User: A helix glutamate ringed by antibody loops stands out on this target, a type II toxin-antitoxin HicB family antitoxin from the Terrabacteria group.

Target: MSNYRYTIILHPDQEEGGYTVTVPALPGCITQGDTMDEAIAMAKDAIRLHIESLIAEGQPVPQEDEPPQAITIDVAA

Starting Fv: VH: EVQLVQSGAEVKKPGSSVKVSCKASGGRISSYIISWVRQAPGQGLEWMGVIVPNINIINYAQKFQGRVTITADESTSTAYMELSSLRSEDTAVYYCARLYLGYSGYSYFDYWGQGTLVTVSS VL: NFMLTQPHSVSESPGKTVTISCTRSSGKSPLRDVQWYQQRPGSAPTTVIYDDSKRPSGVPDRFSGSIDSSSNSASLTISGLKTEDEADYYCQSSDIIKARIVFGGGTKLTVL

This is the structural model for those sequences.
Amino acid sequence: MSNYRYTIILHPDQEEGGYTVTVPALPGCITQGDTMDEAIAMAKDAIRLHIESLIAEGQPVPQEDEPPQAITIDVAA
Amino acid sequence: EVQLVQSGAEVKKPGSSVKVSCKASGGRISSYIISWVRQAPGQGLEWMGVIVPNINIINYAQKFQGRVTITADESTSTAYMELSSLRSEDTAVYYCARLYLGYSGYSYFDYWGQGTLVTVSS
Amino acid sequence: NFMLTQPHSVSESPGKTVTISCTRSSGKSPLRDVQWYQQRPGSAPTTVIYDDSKRPSGVPDRFSGSIDSSSNSASLTISGLKTEDEADYYCQSSDIIKARIVFGGGTKLTVL
């Protein structure tokens, strides 16, 4: 049994509500959910499928050695 | 209700460019994942690329890399596909379609534009 | 080289059952998350099956989909064929690693 840890980013969807989720270590792994809980569940499923596909194709599974950080800053322009 | 309305048919010369529009209603284009798919006469469906406007992700099919540009304009709720250096084999109906990302990570096109015929002839 | 292969054409009589295959031609990943689209002449495609076997609202239950892992293929089955079912049918899946959409070559269904 392998346990993988990935950072996800939840992008609010202002038009339909909910979130679009991206996974920095797995480019192209994108999903959506109507609530934060659903978006997290969808992200887990999408990540699992992505890892299974990588393993089946004999490709390395990317690791996050150091989790990315998100910082909000103010910039005058 | 989601609707995708495309621009009208075009006739182009080889070597020119075409820009097809896809106007979204029932929501804003920034909330949609939009793909472009073409179909040459008597041929099958061919995926060209996708845009995820709210997070600025664009991915092109390898065949069209370098000739296709997909964009979205939030102010007009419109997506665009521009194909350059046109050849006679680019004659096709061009569709925009909304990509639905399902619960288990699957994806399918739940709404399609009506299609735009682009004819490339000398 | 991820490709989906369909028969070029199939035909069958009204009231009968037809099955259209969709086979992944390369790679070691199992075929999954298969969609099916119906396209009548002069019209945009419409979804008849998604997520291997689910029907959108309004699609009759005589349309069904399945996956066969051992042959790495998907099937669209249409029972009780009607003349209005005469159309082109496309399967679709995704190359998850490359984040690309893949369509089958299409199958022309003739109802005779």
């Amino acid at each position: 049994m392998s346990n993988y840890r990935y950072t996800i980013i939840l992008h609010p969807d202002q038009e339909e509500g909910g979130y679009t989720v991206t996974v920095p270590a797995l480019p192209g792994c994108i999903t959506q959910g109507d609530t934060m809980d659903e978006a997290i569940a969808m992200a887990k499923d999408a990540i699992r499928l992505h890892i299974e596909s990588l393993i089946a194709e004999g490709q390395p599974v990317p690791q996050e050695d150091e989790p990315p950080q998100a910082i909000t800053i103010d910039v005058a322009a | 209700e989601v609707q995708l309305v495309q621009s009208g048919a075009e006739v182009k010369k080889p070597g020119s460019s075409v820009k097809v529009s896809c106007k979204a209603s029932g929501g804003r284009i920034s909330s949609y994942i939009i793909s472009w798919v073409r179909q040459a006469p008597g041929q099958g469906l061919e995926w060209m690329g996708v845009i995820v406007p709210n997070i600025n992700i664009i991915n092109y099919a390898q065949k069209f890399q370098g000739r296709v540009t997909i964009t979205a304009d939030e102010s007009t709720s419109t997506a665009y596909m521009e194909l350059s250096s046109l050849r006679s084999e680019d004659t096709a109906v061009y569709y925009c379609a909304r990509l639905y990302l399902g619960y288990s990570g699957y994806s399918y096109f739940d709404y399609w534009g009506q299609g735009t015929l682009v004819t490339v002839s000398s | 080289n991820f490709m989906l292969t369909q028969p070029h054409s199939v035909s069958e009589s009204p009231g009968k059952t037809v099955t259209i295959s969709c086979t992944r031609s390369s790679g070691k990943s199992p075929l999954r998350d298969v969609q099916w689209y119906q396209q009548r002449p002069g019209s945009a495609p419409t979804t008849v099956i998604y997520d291997d076997s689910k029907r959108p609202s309004g699609v009759p239950d005589r349309f069904s989909g399945s996956i066969d892992s051992s042959s790495n293929s998907a099937s669209l089955t249409i029972s009780g064929l009607k003349t209005e079912d005469e159309a082109d049918y496309y399967c679709q899946s995704s190359d998850i690693i490359k984040a690309r959409i893949v369509f089958g070559g299409g199958t022309k269904l003739t109802v005779l």

How do they meet?

Advisor: The light chain (LC) covers that glutamate, target E57, and its helix, while the heavy chain (HC) reaches the strands around target D13 and I30. Antibody residues carry HC or LC, unprefixed residues are the target's, and numbering is sequential along each chain. All structures and binding effects are computed, with no experimental check.

User: HC S31 hydrogen-bonds to D13, HC N54 grazes H11, and LC I97 rests against the helix. Should I expect HC S31H, HC N54W and LC I97M to boost binding?

Advisor: No, expect a decline. No reliable pose emerges to explain it, and the starting design remains our template.

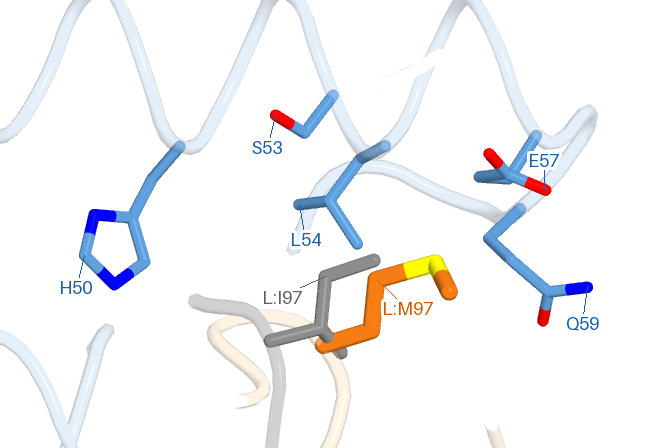
LC I97M is shown near S53, L54 and E57, with the old side chain gray, the new orange and target residues blue. Each close-up shows one of several predicted models, with close polar atoms joined by dashes; a bond that most other predictions lack is treated as absent in the text.

User: HC S30 brushes E15. What happens if we go with HC S30G?

Advisor: Predicted binding is roughly unchanged, so the template stays. Glycine loses that marginal contact, which apparently contributes little.

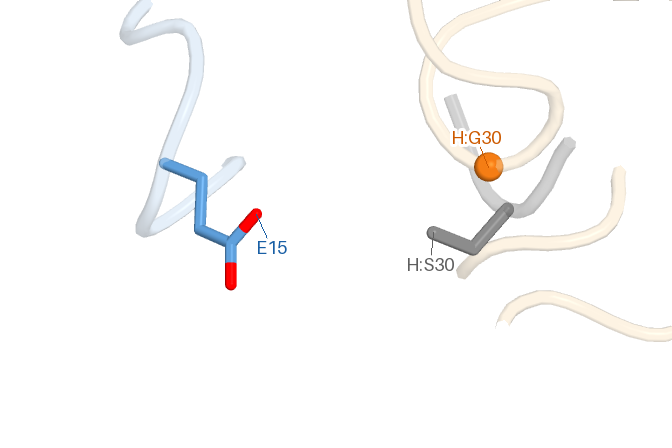
HC S30G is shown beside E15.

User: HC S104 skims M42, D45 and L49. Does HC S104A weaken or strengthen binding?

Advisor: It strengthens predicted binding and enters the template. Alanine only grazes L49, but HC G102 gains a backbone hydrogen bond to T31, and HC Y106 replaces HC I57 against I30. Removing the hydroxyl may let CDR-H3 settle better.

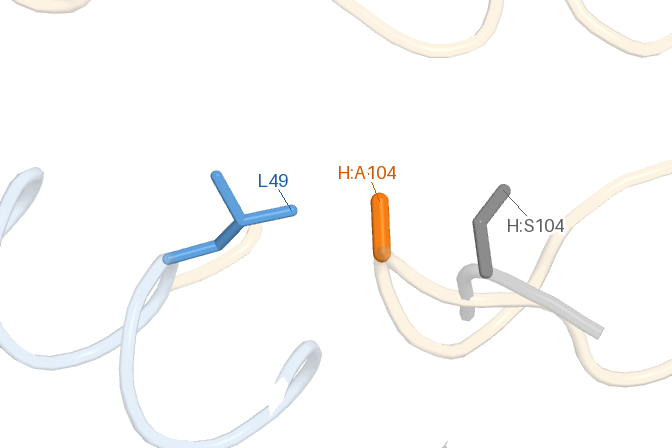
HC S104A appears near L49, with the old binder overlaid on the new pose.

User: HC N54 grazes P12 and T20, HC N56 has no stable contact, and LC S29 hydrogen-bonds to E57. Should I expect a boost from HC N54R, HC N56G and LC S29A?

Advisor: Yes, a boost is likely, and all three carry forward. HC R54 forms a salt bridge with D13, while LC A29 packs against S53 and E57, keeping its backbone bond. Charge pairing plausibly helps, though no mutation is isolated.

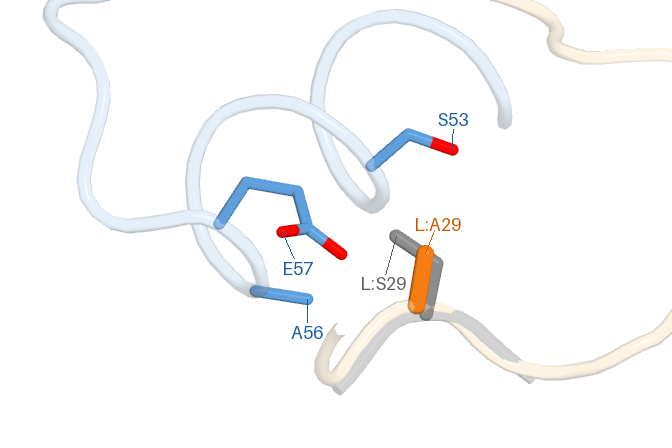
LC S29A is shown with S53, A56 and E57.

User: HC R54 now pairs with D13, while HC Y103 leans on L49 and HC A104 grazes it. What happens with HC R54L, HC Y103P and HC A104S?

Advisor: Modelled binding gets much weaker. Leucine touches D13 but cannot pair with its charge, and the T31 backbone bond disappears, perhaps because CDR-H3 shifts.

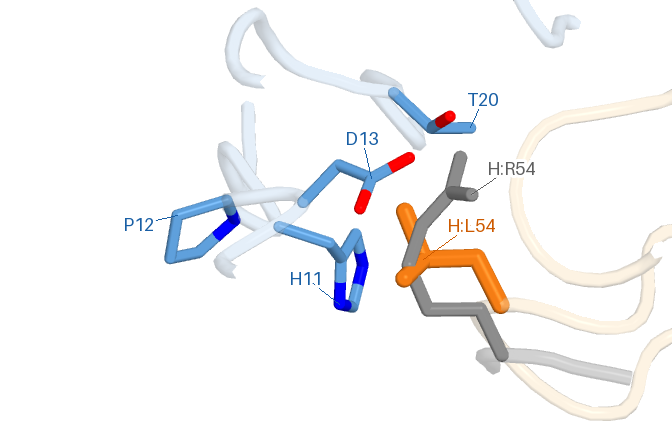
HC R54L is shown with H11 and D13.

User: HC I58 lacks a stable contact, and HC Y100 brushes Q32. Do HC I58R and HC Y100P, with HC R54I at the D13 bridge, weaken or strengthen binding?

Advisor: They sharply weaken predicted binding, leaving no trustworthy pose. The missing bridge or proline's constrained backbone could be responsible.

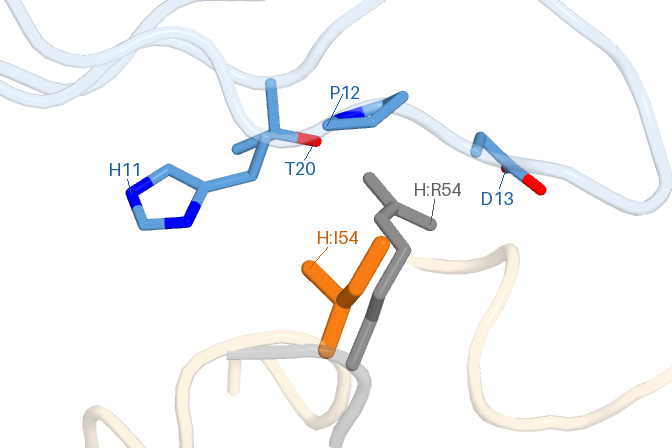
HC R54I appears near D13 and T20.

User: HC I33 has no lasting contact, HC Y100 skims Q32, and HC Y103 rests on L49. Should I expect HC I33L, HC Y100R and HC Y103R to help?

Advisor: No, expect about the same, so the template stands. HC R103 keeps L49 and bridges to D45, but nearby R48 may offset that by repulsion.

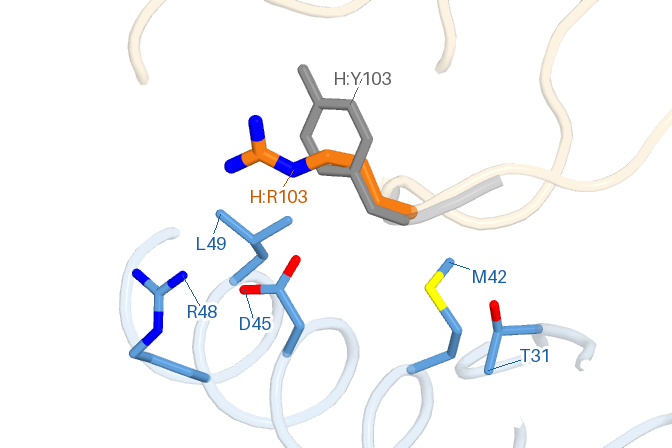
HC Y103R is shown with D45, R48 and L49.

User: What happens if we change only D13's salt-bridge partner, with HC R54E?

Advisor: Predicted binding gets far weaker, with no dependable pose. This lone mutation shows the position matters, probably because a negative side chain repels D13.

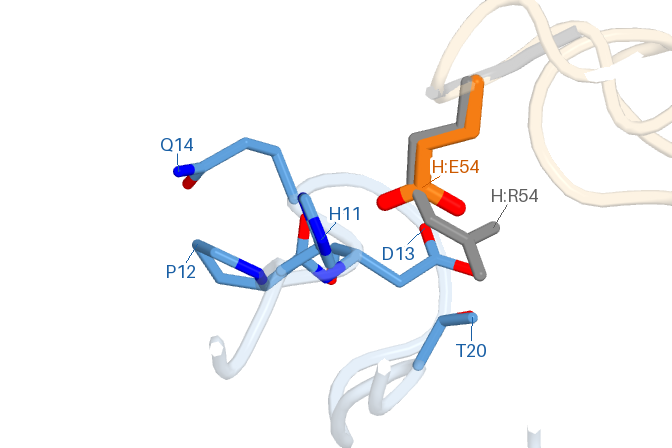
HC R54E appears near D13 and T20, with the variant overlaid on the earlier pose.

User: HC S31 bonds to D13 and touches E16, and HC A104 grazes L49. Do HC S31L and HC A104G weaken or strengthen binding?

Advisor: They weaken it greatly in the prediction, and the pose is uncertain. Leucine cannot supply serine's hydrogen bond, and glycine may loosen CDR-H3.

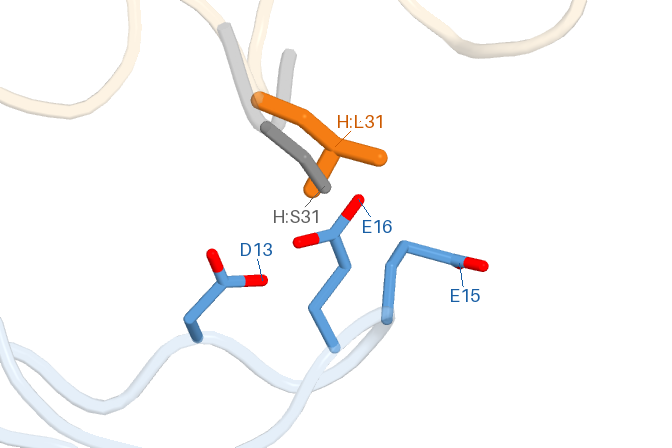
HC S31L is shown with D13, E15 and E16.

User: HC R54 pairs with D13, and HC Y106 lies against I30. Should I expect HC R54N and HC Y106F to boost binding?

Advisor: No, expect a steep decline. Asparagine loses the bridge, phenylalanine leaves I30, and the T31 backbone bond goes. The bridge again looks valuable, though either mutation could contribute.

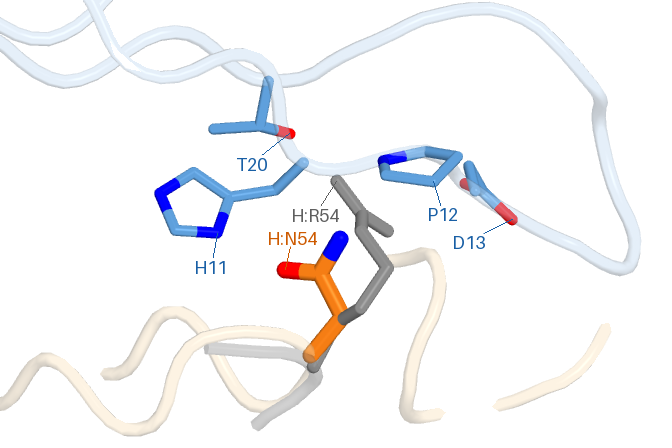
HC R54N appears with H11, P12, D13 and T20.

User: HC R28 touches E15, HC A104 skims L49, and LC A29 nestles against S53 and E57. What happens with HC R28Y, HC A104V and LC A29Q?

Advisor: Computed binding gets weaker. Tyrosine covers E15 and E16, but glutamine holds no contact, and LC R24 and LC K28 lose their bonds to E57. Glutamine may be too bulky here.

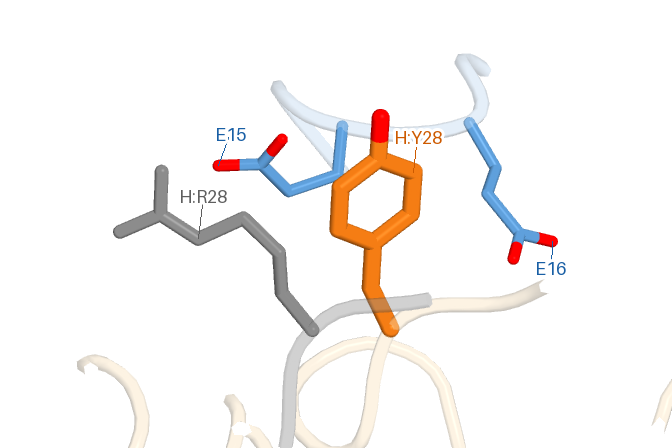
HC R28Y is shown beside E15 and E16.

User: HC S31 bonds to D13, and LC G27 brushes E57. Do HC S31Y and LC G27E weaken or strengthen binding?

Advisor: They weaken modelled binding substantially. Tyrosine trades D13 for Q14 and E15, and CDR-H3 loses HC Y106's hold on I30. The new glutamate finds no partner, possibly repelled by E57.

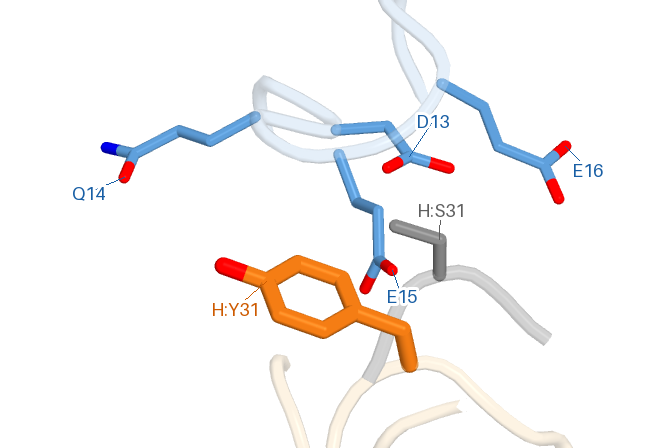
HC S31Y appears with D13, Q14 and E15.

User: LC I97 sits against S53, L54 and E57. Should I expect a boost from LC I97G?

Advisor: No, expect a large decline. Glycine scarcely reaches the helix, and new hydrogen bonds elsewhere do not compensate. As this round's only mutation, it suggests that isoleucine's nonpolar bulk is an anchor.

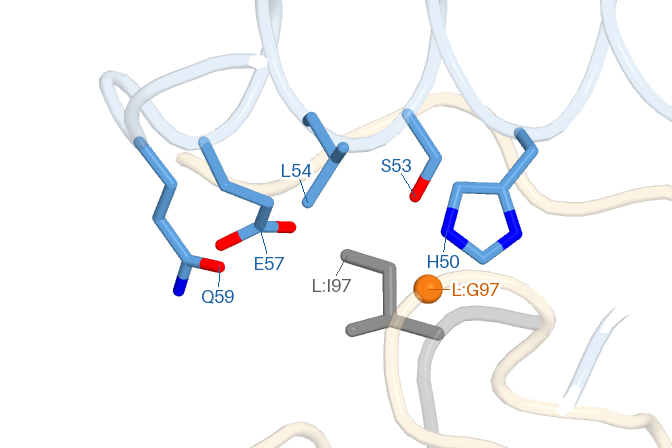
LC I97G is shown with H50, S53 and L54.

User: HC I55 touches H11, HC Y106 touches I30, and LC I97 meets the helix. What happens with HC I55Y, HC Y106F and LC I97Y?

Advisor: Predicted binding gets much weaker. Rings may not fit where the isoleucines do, but without a credible pose that is a guess.

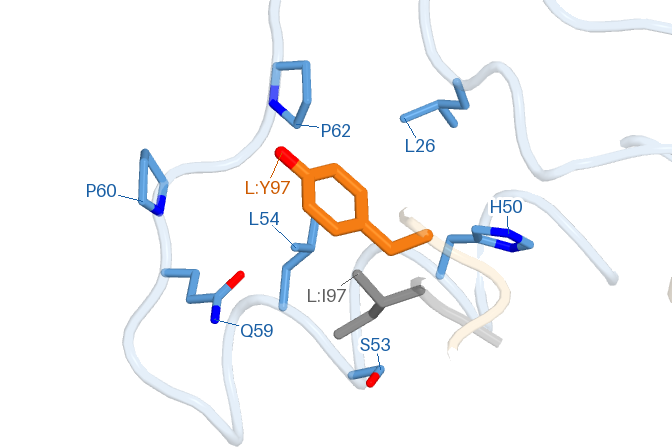
LC I97Y appears near H50, L54 and Q59.

User: HC R54 bridges to D13, HC G105 grazes I30, and LC G27 grazes E57. Do HC R54G, HC G105N and LC G27S weaken or strengthen binding?

Advisor: They weaken computed binding severely. HC N105 hydrogen-bonds to the backbone of G28 and I30, but losing the D13 bridge, HC Y106's packing and LC K28's contacts seems to outweigh that.

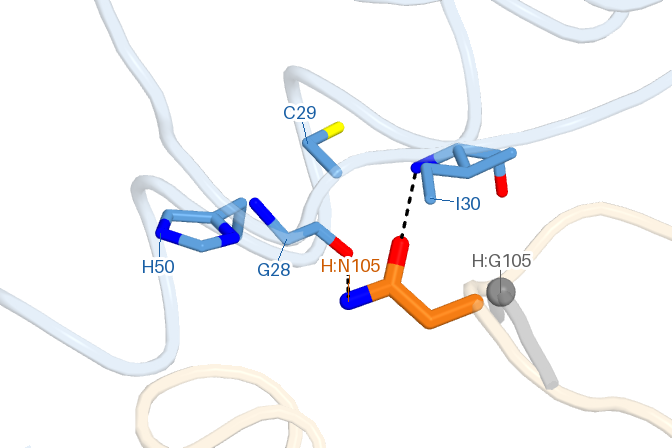
HC G105N is shown with G28, C29 and I30.

User: HC S30 brushes E15, while HC S31 and HC R54 hold D13. Should I expect HC S30Y, HC S31H and HC R54K to help?

Advisor: No, expect a sharp drop. Histidine bonds to D13 and E15, but lysine turns to the backbone of H11 and P12. Positive charge alone may not replace arginine's reach and shape, though the other mutations cloud this.

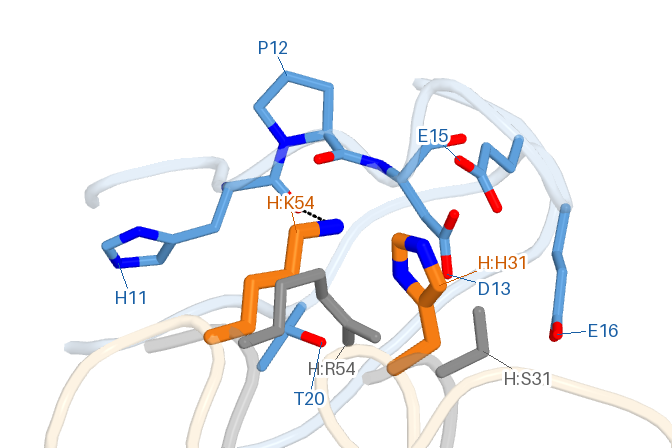
HC R54K and HC S31H appear with H11, P12, D13 and E15.

User: LC D52 has no stable contact, and LC I96 rests on H50. What happens with LC D52N and LC I96N?

Advisor: Predicted binding improves, and both join the template. LC N96 hydrogen-bonds to S53 and the L49 backbone, LC R32 also bonds to S53, and LC I97 picks up H50. This polar network is the likely reason, though LC N52, still without contacts, might help by removing a negative charge.

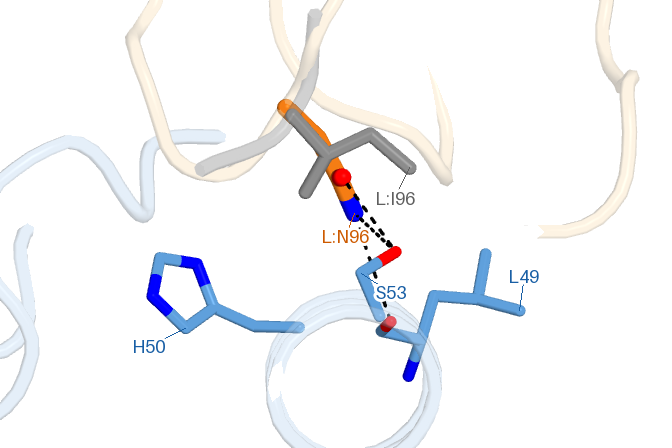
LC I96N is shown with L49, H50 and S53.

User: HC G26 lacks a lasting contact, HC Y106 touches I30, and LC N96 bonds to L49 and S53. Do HC G26L, HC Y106H and LC N96T weaken or strengthen binding?

Advisor: They greatly weaken predicted binding. Threonine keeps only S53, histidine swaps I30 for a bond to D45, and CDR-H3 loses its backbone bonds to T31 and Q32, which probably loosens its grip.

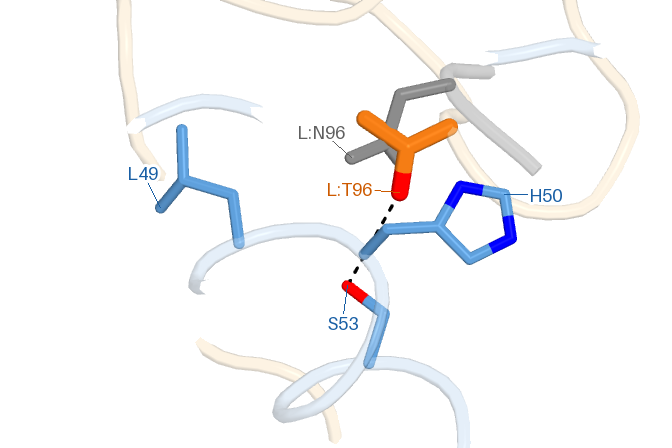
LC N96T appears with L49, H50 and S53.

User: Which design comes out best?

Advisor: The template with HC N54R, HC N56G, HC S104A, LC S29A, LC D52N and LC I96N. It is predicted to bind far better than the start, with moderate confidence in its interface.

Sequence: VH: EVQLVQSGAEVKKPGSSVKVSCKASGGRISSYIISWVRQAPGQGLEWMGVIVPRIGIINYAQKFQGRVTITADESTSTAYMELSSLRSEDTAVYYCARLYLGYAGYSYFDYWGQGTLVTVSS VL: NFMLTQPHSVSESPGKTVTISCTRSSGKAPLRDVQWYQQRPGSAPTTVIYDNSKRPSGVPDRFSGSIDSSSNSASLTISGLKTEDEADYYCQSSDNIKARIVFGGGTKLTVL

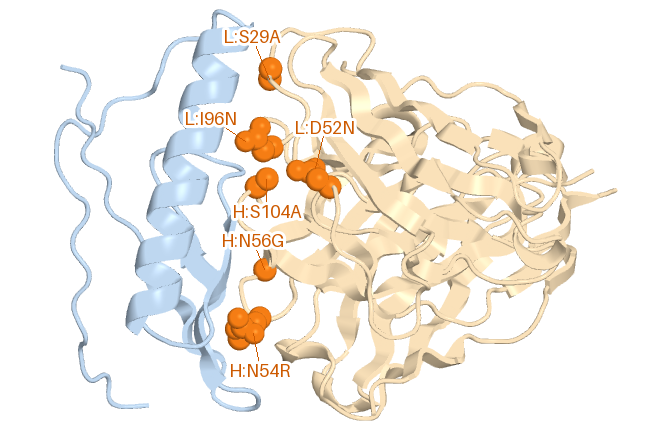
The whole complex shows the target pale blue, the binder pale orange and the changed side chains as orange spheres.

User: What does this target want from a binder?

Advisor: The predictions favor arginine at HC 54 facing D13 and isoleucine at LC 97 against the helix, each supported by a single mutation. They also favor alanine over serine at HC 104, with the CDR-H3 backbone bonded to T31 and Q32 and HC Y106 on I30.

Less certainly, since the evidence comes from combined mutations, they favor a small hydrogen-bonding serine at HC 31, a compact alanine at LC 29 beside E57, and asparagine at LC 96 for S53 and the L49 backbone.

They argue against an acid at HC 54 or glycine at LC 97, and more tentatively against bulk at HC 31 or prolines in CDR-H3. New contacts seem a poor trade when they cost the D13 bridge or the packing against the helix.